# Fitting a nanobody to the MPN domain of PCC7424_2073

A surface that mixes charged side chains with leucines poses a double problem. A binder has to cover the hydrocarbon while replacing the water it strips from nearby polar groups. Here that surface was a helix and its neighbouring loops on the MPN domain of the UPF0758 protein PCC7424_2073 from Gloeothece citriformis, and the binder was a 113-residue nanobody. All structures and binding effects below were computed, not measured, and may be mistaken.

Target sequence: VEINDPVSAVAALSHDLMWQNQERFAIVLLNVKNQIIGTKLISIGTATETLVHPREIFREVLKQGATKLIIGHNHPSGNVAPSQEDIDLTEQLLKAATFLNFPLLDHLILGNGNHQSLRTVTDL

Starting nanobody: DVQLQASGGGSVQAGGSLRLSCVASQNVNSFISTGWYRQVPGSQRERVALILAGQTFYAGSVEGRFTISRDNAKNSIYLQMNNLKPEDSAVYYCRAFSDNPYWGQGTQVTVSS

A model of the two together, with the target as the first chain:
């Protein structure tokens, strides 16, 4: 499956995230042609934001040989507004991505049929 | 290393408007994020408006009334505040993130009933 817009990215993450009653974090690993080469559930649980760390995300990226990354998580409440922790994580991931010259295409928040993008590369 | 200089605060009656400005020592499009925070004494700073990687976010209490913007030619970040309410009274701080977070000094906004 090729990821070419935010809708396709939401679809790729929705099975694992959209309707879950616990917070989950997942990543979508892409090749240079924006084709999904894997998805990975990173964490499940109510305190998952303190367990999700840029080091662990990029370890998985490198292990799988991906060239691009999308990250997503859900808010069980359905309120997709980003927390300060979501902002902080995104800032650190973008800093790391810039240093590595490695595209982080989006960070998506999903819930109850809604989504919010924290970073969208509009020219996917 | 990055310097941010905030200005534009003042006193205004409820329903009025103010525009805050924040001048950066570097190109504002080079920041990963830019934003405005506010703080009432004895409370933690709260995020009011944010531009993160080209996307814009607002606190629910200010949405529809406040607008964040950037002018790269002037190295500036703005907060247009309309329909001000007494609960908007606070010290407002601009913030930018690149290699680290950087903060401007505060500018006081006071909204009287």

Residues are numbered sequentially along each chain, not by an antibody scheme. In the starting model, the binder's Ser33 hydrogen-bonded to target Glu91, its Arg95 formed a salt bridge with that glutamate, and its Ile32 and Phe97 lay against target Glu91 and Lys95. The CDR2 loop reached from target Ile87 and Thr90 to Leu118 and Arg119.

Mutations always refer to the binder. Each mutant was made from, and compared with, the best design so far, called the parent.

## 1. S33I + L50Y + A53G

Together, S33I + L50Y + A53G were predicted to be very harmful. The mutant could not be placed reliably on the target. Isoleucine cannot make the hydrogen bond that CDR1's Ser33 gave target Glu91, but the binder had also gained bulk beside target Ile87 and lost a methyl group beside target Arg119, so the cause was uncertain.

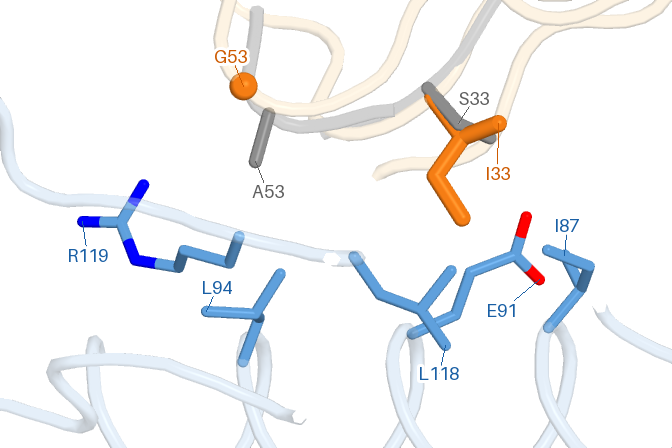
A53G and S33I overlaid on the parent's pose near target Glu91 and Arg119, with old side chains gray, new ones orange and target residues blue. Dashes in these pictures mark polar contacts in a single prediction; the text follows the consensus of the predictions, so the two can differ.

## 2. R95N

R95N alone was predicted to be severely harmful, and no dependable pose emerged. The arginine, in CDR3, had paired with Glu91 on the target helix. Asparagine is neutral and much shorter, so charge, reach or both probably mattered here.

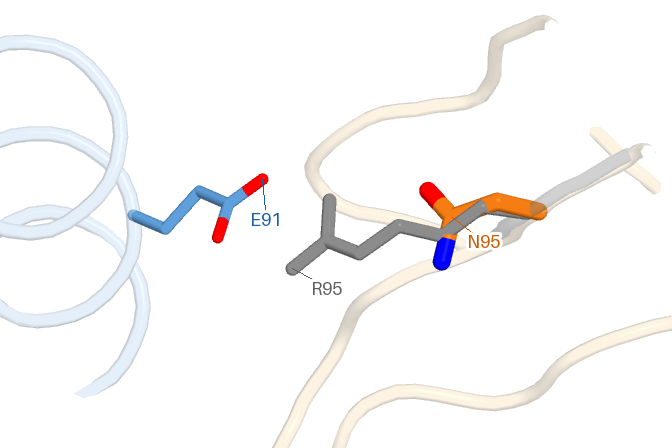
R95N overlaid on the parent's pose beside target Glu91.

## 3. L50Y + Q55M + S98T

The prediction for L50Y + Q55M + S98T was harmful. In CDR2, Tyr50 kept the contact with target Ile87 and added a hydrogen bond to target Glu91, while Met55 only grazed target Arg119, against which the glutamine had rested. Binder residue 98 stayed peripheral. An extra hydrogen bond evidently did not guarantee a better design.

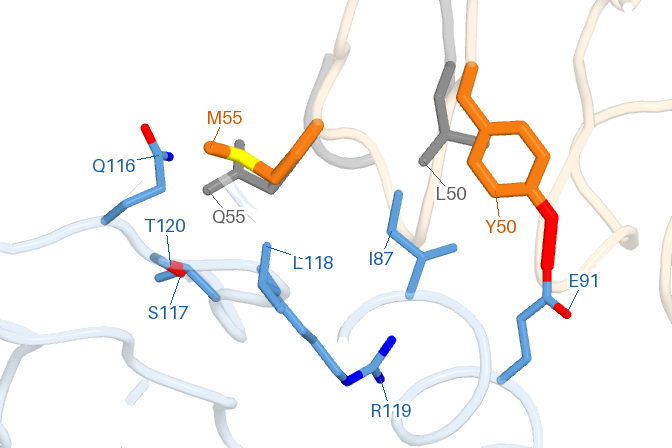
Q55M and L50Y near target Ile87, Glu91, Leu118 and Arg119.

## 4. S33K

S33K was predicted to be strongly harmful. Lysine might seem a natural partner for target Glu91, yet the complex no longer had a well-defined arrangement. A long chain may not fit where the small serine made its hydrogen bond, and it would add positive charge near the binder's own Arg95.

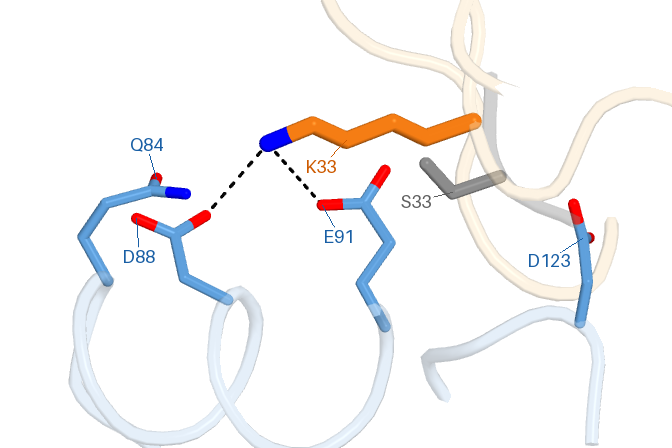
S33K with target Gln84, Asp88, Glu91 and Asp123.

## 5. L52V

Shortening a CDR2 side chain with L52V was predicted to be harmful. The leucine had sat against target Thr90, whereas valine merely brushed it and the surrounding hydrophobic residues. The binder's Gln55 gained contact with target Leu118, apparently without making up for the lost reach.

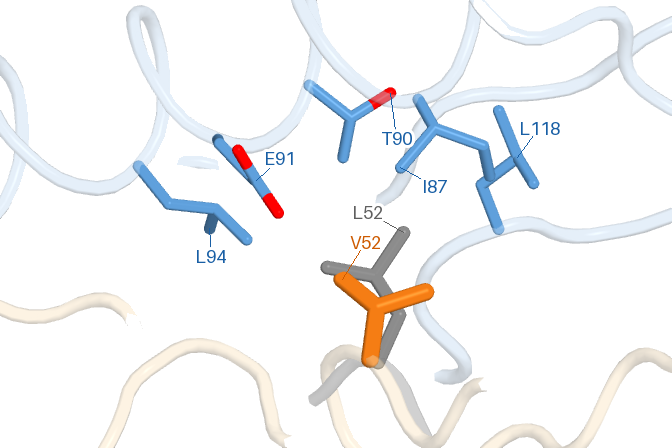
L52V among target Ile87, Thr90, Leu94 and Leu118.

## 6. S33E + L50V + F97T

S33E + L50V + F97T was predicted to be very harmful, leaving the binder's position unresolved. Glu33 would put a negative charge next to target Glu91, and the other two mutations shrank side chains that had covered the target helix. Any of these could have contributed.

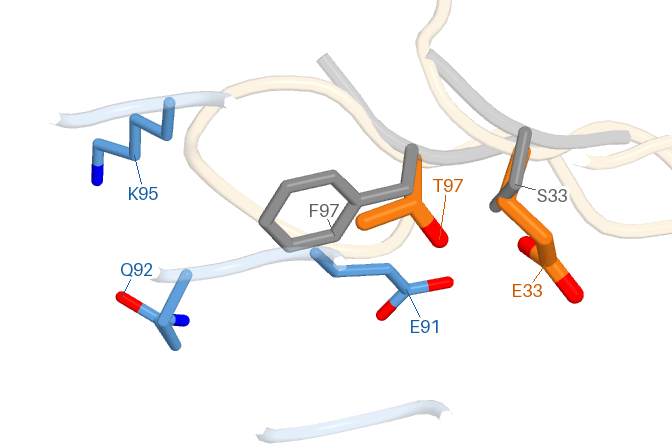
F97T and S33E overlaid on the parent's pose near target Glu91, Gln92 and Lys95.

## 7. S98R

S98R was predicted to be harmless, with no clear gain either. Like the serine before it, this CDR3 arginine only skimmed target Lys95. The position probably faced mostly solvent, leaving room for a large charged group. The parent was kept.

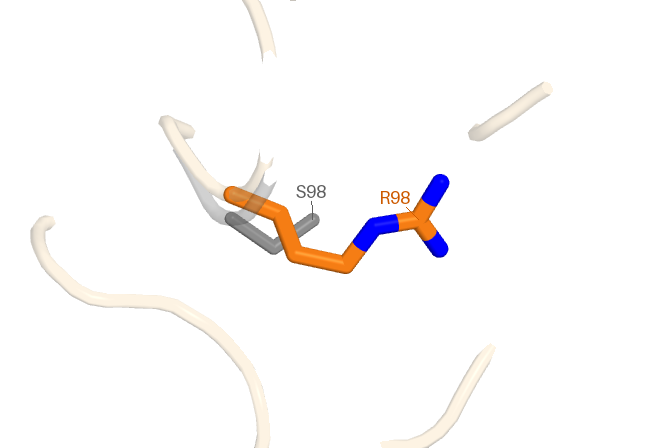
S98R, with no target residue close enough to be drawn.

## 8. G54D + F57L + S98H

The combination G54D + F57L + S98H was predicted to be helpful. In CDR2, the glycine had made no steady contact, but Asp54 lay against target Thr120 and hydrogen-bonded to it through the backbone. Leu57 touched target Pro82, Gln116 and Leu118 more lightly than phenylalanine had, and His98 remained marginal.

Elsewhere, the binder's Leu52 gained contact with target Leu94 and Leu118, and its Tyr37 with target Gln84. A smaller residue 57 may have let CDR2 settle closer, although no mutation could be credited separately. All three were carried forward in the new parent.

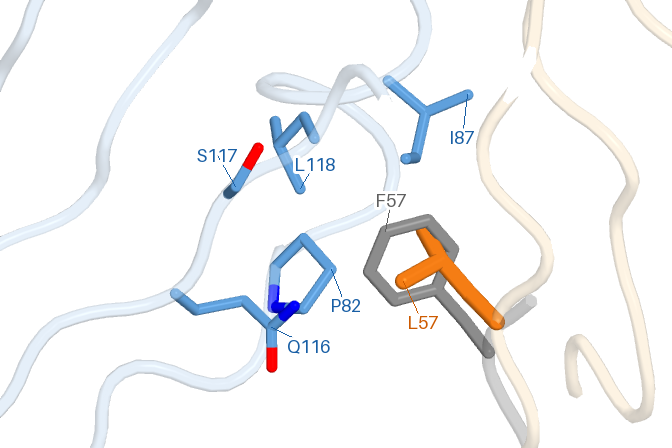
F57L near target Pro82, Ile87, Gln116 and Leu118.

## 9. L57Y

Restoring a ring with L57Y was predicted to be harmful. Tyrosine made fuller contact than leucine with target Gln116, Ser117 and Leu118, and hydrogen-bonded to the backbone of the latter two. However, the binder's Leu52 lost target Leu94, and its Gln55 lost a hydrogen bond to the target's Ser117 backbone. The ring seemed to make its contacts at its neighbours' expense.

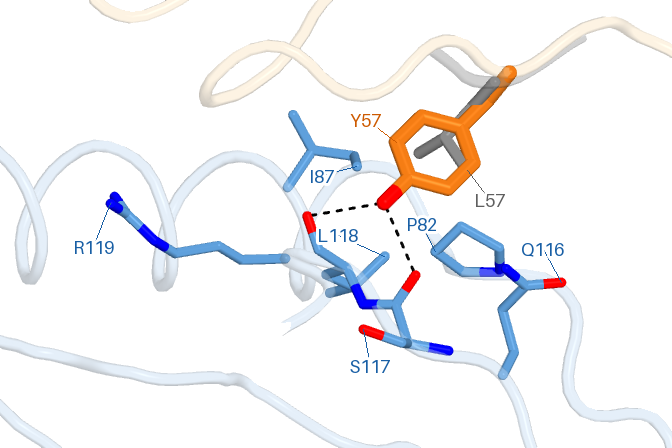
L57Y beside target Gln116, Ser117 and Leu118.

## 10. I32N + L52I + D54M

A strongly harmful effect was predicted for I32N + L52I + D54M. In CDR1, Asn32 kept the contact with target Leu94 but gave up those with Glu91 and Lys95. Ile52 lay against target Ile87 and Thr90 instead of reaching Leu94 and Leu118. Met54 traded target Thr120 for a backbone hydrogen bond with Arg119. Poorer hydrophobic coverage of the helix was a plausible cause.

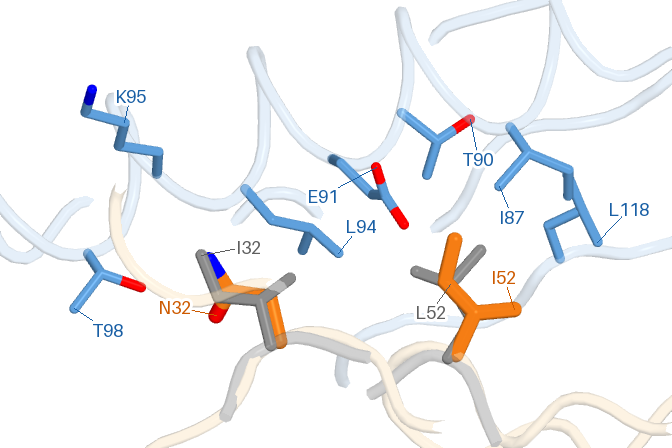
L52I and I32N near target Thr90, Glu91, Leu94 and Lys95.

## 11. I32K + T56P + L57H

I32K + T56P + L57H was predicted to be very harmful, and the model offered no trustworthy complex. Lys32 would bring a like charge toward target Lys95, while His57 put a polar ring near target Leu118. Binder Thr56 had made no steady contact, but proline could have distorted CDR2. These effects could not be separated.

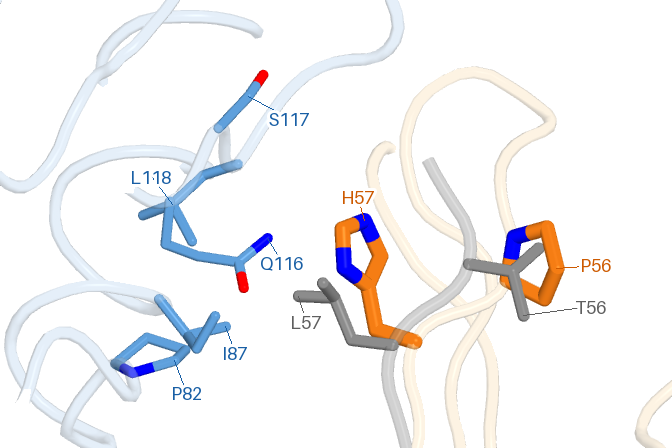
L57H and T56P overlaid on the parent's pose near target Pro82, Gln116 and Leu118.

## 12. D54R + R95Y + D99P

Taken together, D54R + R95Y + D99P were predicted to be harmful. Arg54 exchanged target Thr120 for a salt bridge with Asp123, and Pro99 preserved the backbone hydrogen bond to target Lys95. Tyr95 hydrogen-bonded to target Glu91 but could not reproduce the arginine's salt bridges, which in this parent involved both Asp88 and Glu91. The binder's Ile32 and Leu52 also lost helix contacts, and these losses may have outweighed the new ion pair.

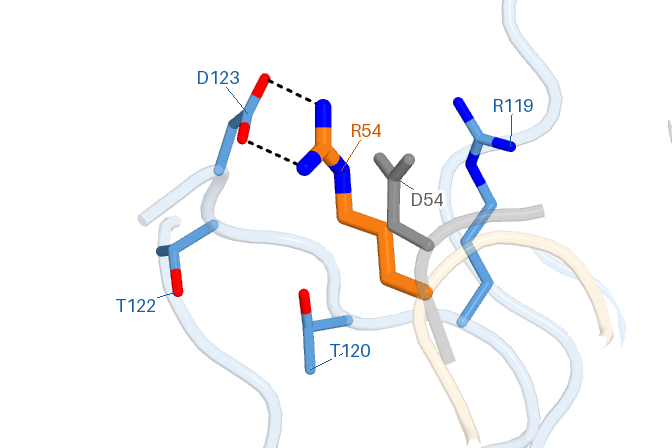
D54R near target Arg119, Thr120 and Asp123.

## 13. I32L + A53K + D54S

For I32L + A53K + D54S, the predicted effect was severely harmful. The binder adopted a different pose, with Leu32 leaving target Leu94 and Lys95 and reaching Thr122 and Leu124. Lys53 lay against target Val121 and Thr122, and Ser54 lost the hydrogen bond to target Thr120. With the whole binder displaced, these contacts said little about any single mutation.

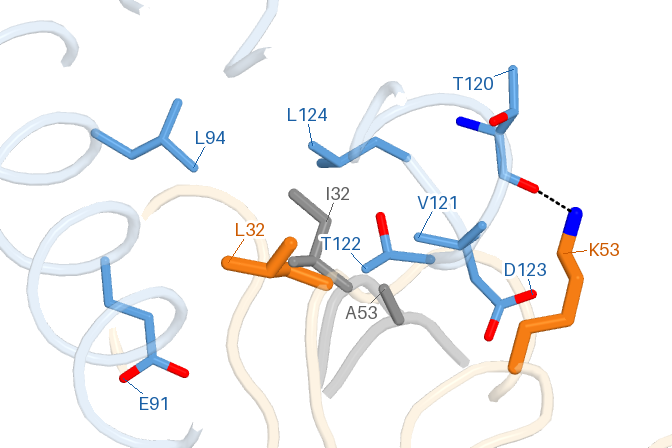
I32L and A53K near target Glu91, Val121, Thr122 and Leu124, with the parent overlaid on the new pose.

## 14. D54N + R95Y + F97E

D54N + R95Y + F97E was predicted to be very harmful, and no convincing pose was found. Beyond neutralizing binder residue 54, it removed the positive partner of target Asp88 and Glu91 and replaced the ring over Glu91 with another carboxylate. Electrostatic repulsion was a reasonable but unproven explanation.

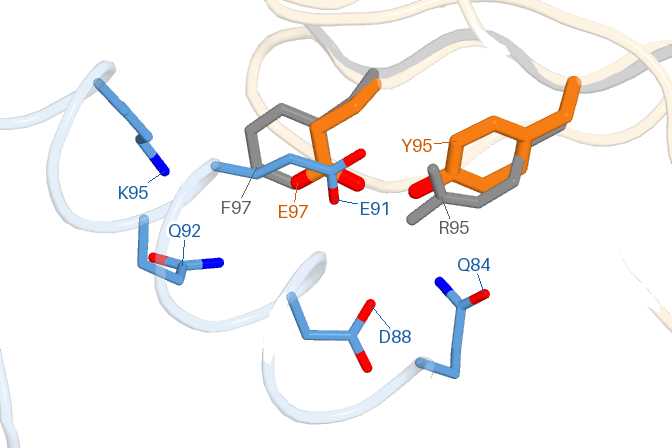
F97E and R95Y overlaid on the parent's pose near target Asp88, Glu91 and Lys95.

## 15. S33N + A53Y + Q55Y

The mutant S33N + A53Y + Q55Y was predicted to be strongly harmful. Asn33 retained the hydrogen bond to target Glu91, Tyr53 spread across target Leu94, Leu105 and Leu118, and Tyr55 lay by target Pro82 and Gln116 without the glutamine's bonds to Ser117 and Thr120. As the pose shifted, the binder's Ile32 lost target Glu91 and Lys95, and its Tyr37 lost a hydrogen bond to target Gln84. Accommodating both rings may have pulled the binder away from the helix.

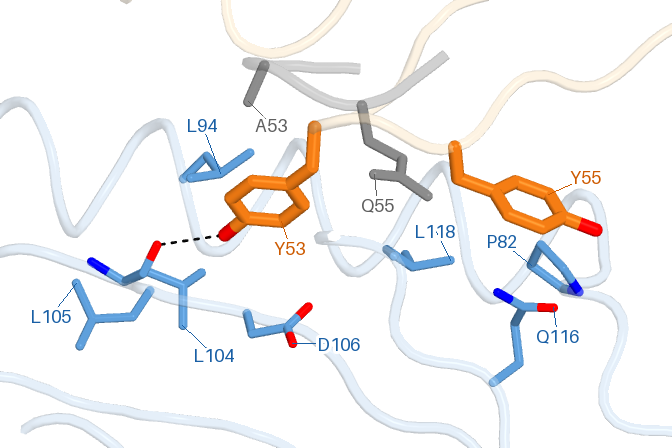
Q55Y and A53Y near target Pro82, Leu94, Leu105 and Leu118.

## 16. F97G

Removing a CDR3 side chain with F97G was predicted to be very harmful. The binder moved to a different pose, in which Gly97 only glanced off target Glu23. The phenyl ring had covered target Glu91 and Lys95, probably along their hydrocarbon stems. Glycine offers no such surface and may also have loosened the loop.

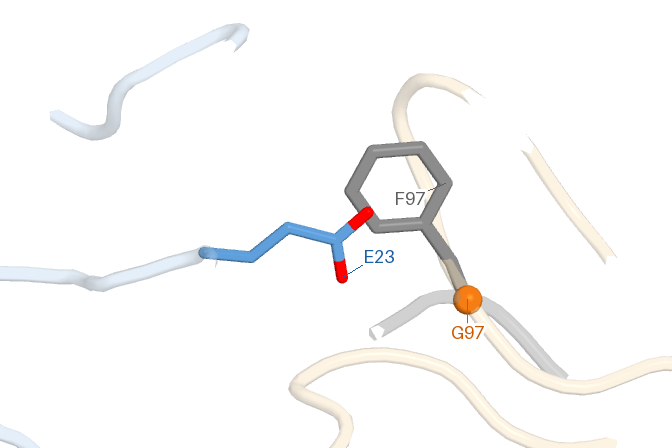
F97G near target Glu23, with the parent overlaid on the new pose.

## 17. Q55W

Q55W was predicted to be helpful. The glutamine had hydrogen-bonded to target Ser117 and Thr120. Tryptophan gave up those bonds and nestled among target Thr90, Leu94, Leu104, Leu105, Asp106, Leu118 and Arg119. Burying a broad indole ring in this leucine-rich patch likely explained the gain, since neither methionine nor tyrosine had reached it in the same way in earlier combinations.

The pose shifted, bringing the binder's Arg47 and Leu50 against target Leu124, while some contacts, including binder Ile32 with target Leu94, were lost. This mutant became the parent.

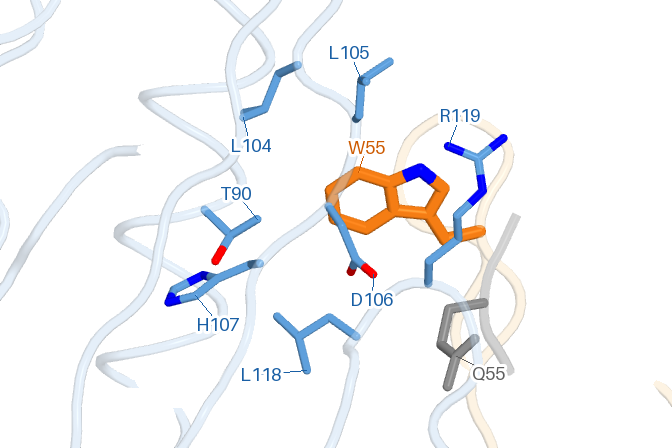
Q55W among target Thr90, Leu104, Leu105, Leu118 and Arg119.

## 18. L50V + R95Y + F97R

L50V + R95Y + F97R was predicted to be severely harmful. Val50 no longer reached target Ile87 or Leu124, and Tyr95 hardly met target Glu91. Arg97 formed its own salt bridge with that glutamate, but did not replace the one to target Asp88. Relocating the positive charge was not enough, at least alongside a shortened residue 50.

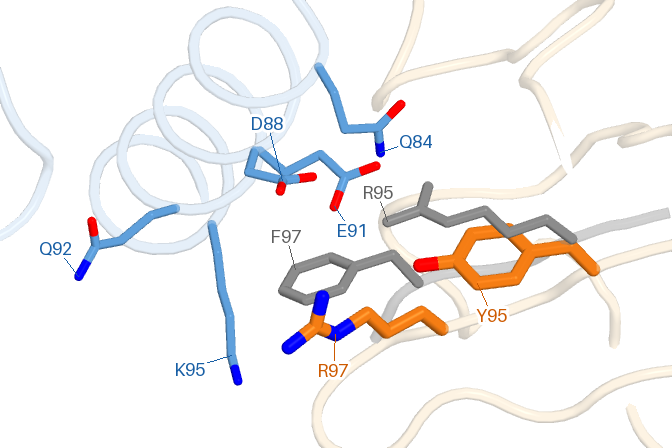
F97R and R95Y near target Asp88, Glu91 and Lys95.

## 19. A53L

The prediction for A53L was harmless, essentially level with the parent. Leucine rested against target Leu94 as alanine had, while the binder's Trp55 lost contact with target Thr90. The extra bulk apparently added little useful surface, and the mutation was not carried forward.

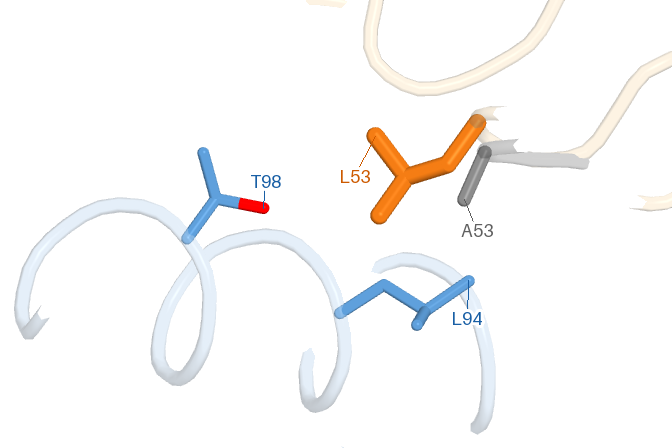
A53L beside target Leu94 and Thr98.

## What this target wants from a binder

The best design was mutant 17, carrying G54D + Q55W + F57L + S98H. It had a confidently modelled interface and was predicted to bind far better than the starting nanobody.

Final nanobody: DVQLQASGGGSVQAGGSLRLSCVASQNVNSFISTGWYRQVPGSQRERVALILADWTLYAGSVEGRFTISRDNAKNSIYLQMNNLKPEDSAVYYCRAFHDNPYWGQGTQVTVSS

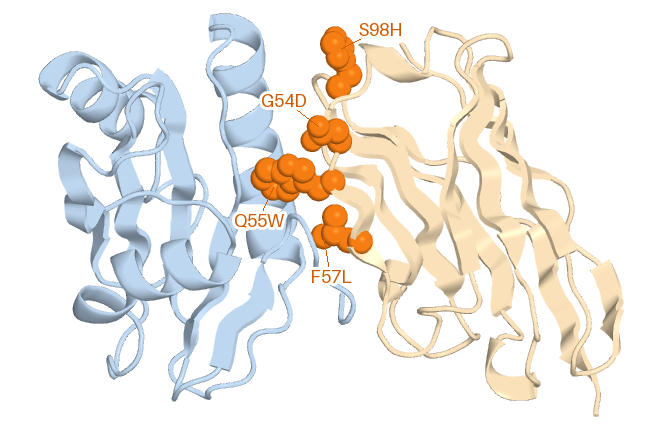
The whole final complex, with the target pale blue, the binder pale orange and side chains that differ from the start as orange spheres.

Along the target helix, the predictions favored a small hydrogen-bonding serine at binder position 33, an arginine at 95 to pair with target Asp88 and Glu91, and a phenyl ring at 97 to cover Glu91. In the final model, the binder's Ile32 and Asp99 also met target Lys95, the latter through a salt bridge, while framework Tyr37 and Arg47 hydrogen-bonded to target Gln84.

In CDR2, they favored hydrophobic side chains of the right shape: tryptophan at 55 for the patch around target Leu94, Leu105 and Leu118, leucine rather than valine at 52, and leucine rather than tyrosine at 57. Keeping Leu50 against target Ile87 and Leu124 was also favored, though it was changed only in combinations. Binder positions 53 and 98 each tolerated a larger residue without benefit.

The predictions argued against losing the charge at binder position 95, enlarging 33, removing the ring at 97, and adding bulk that gained local contacts while drawing neighbouring residues off the helix.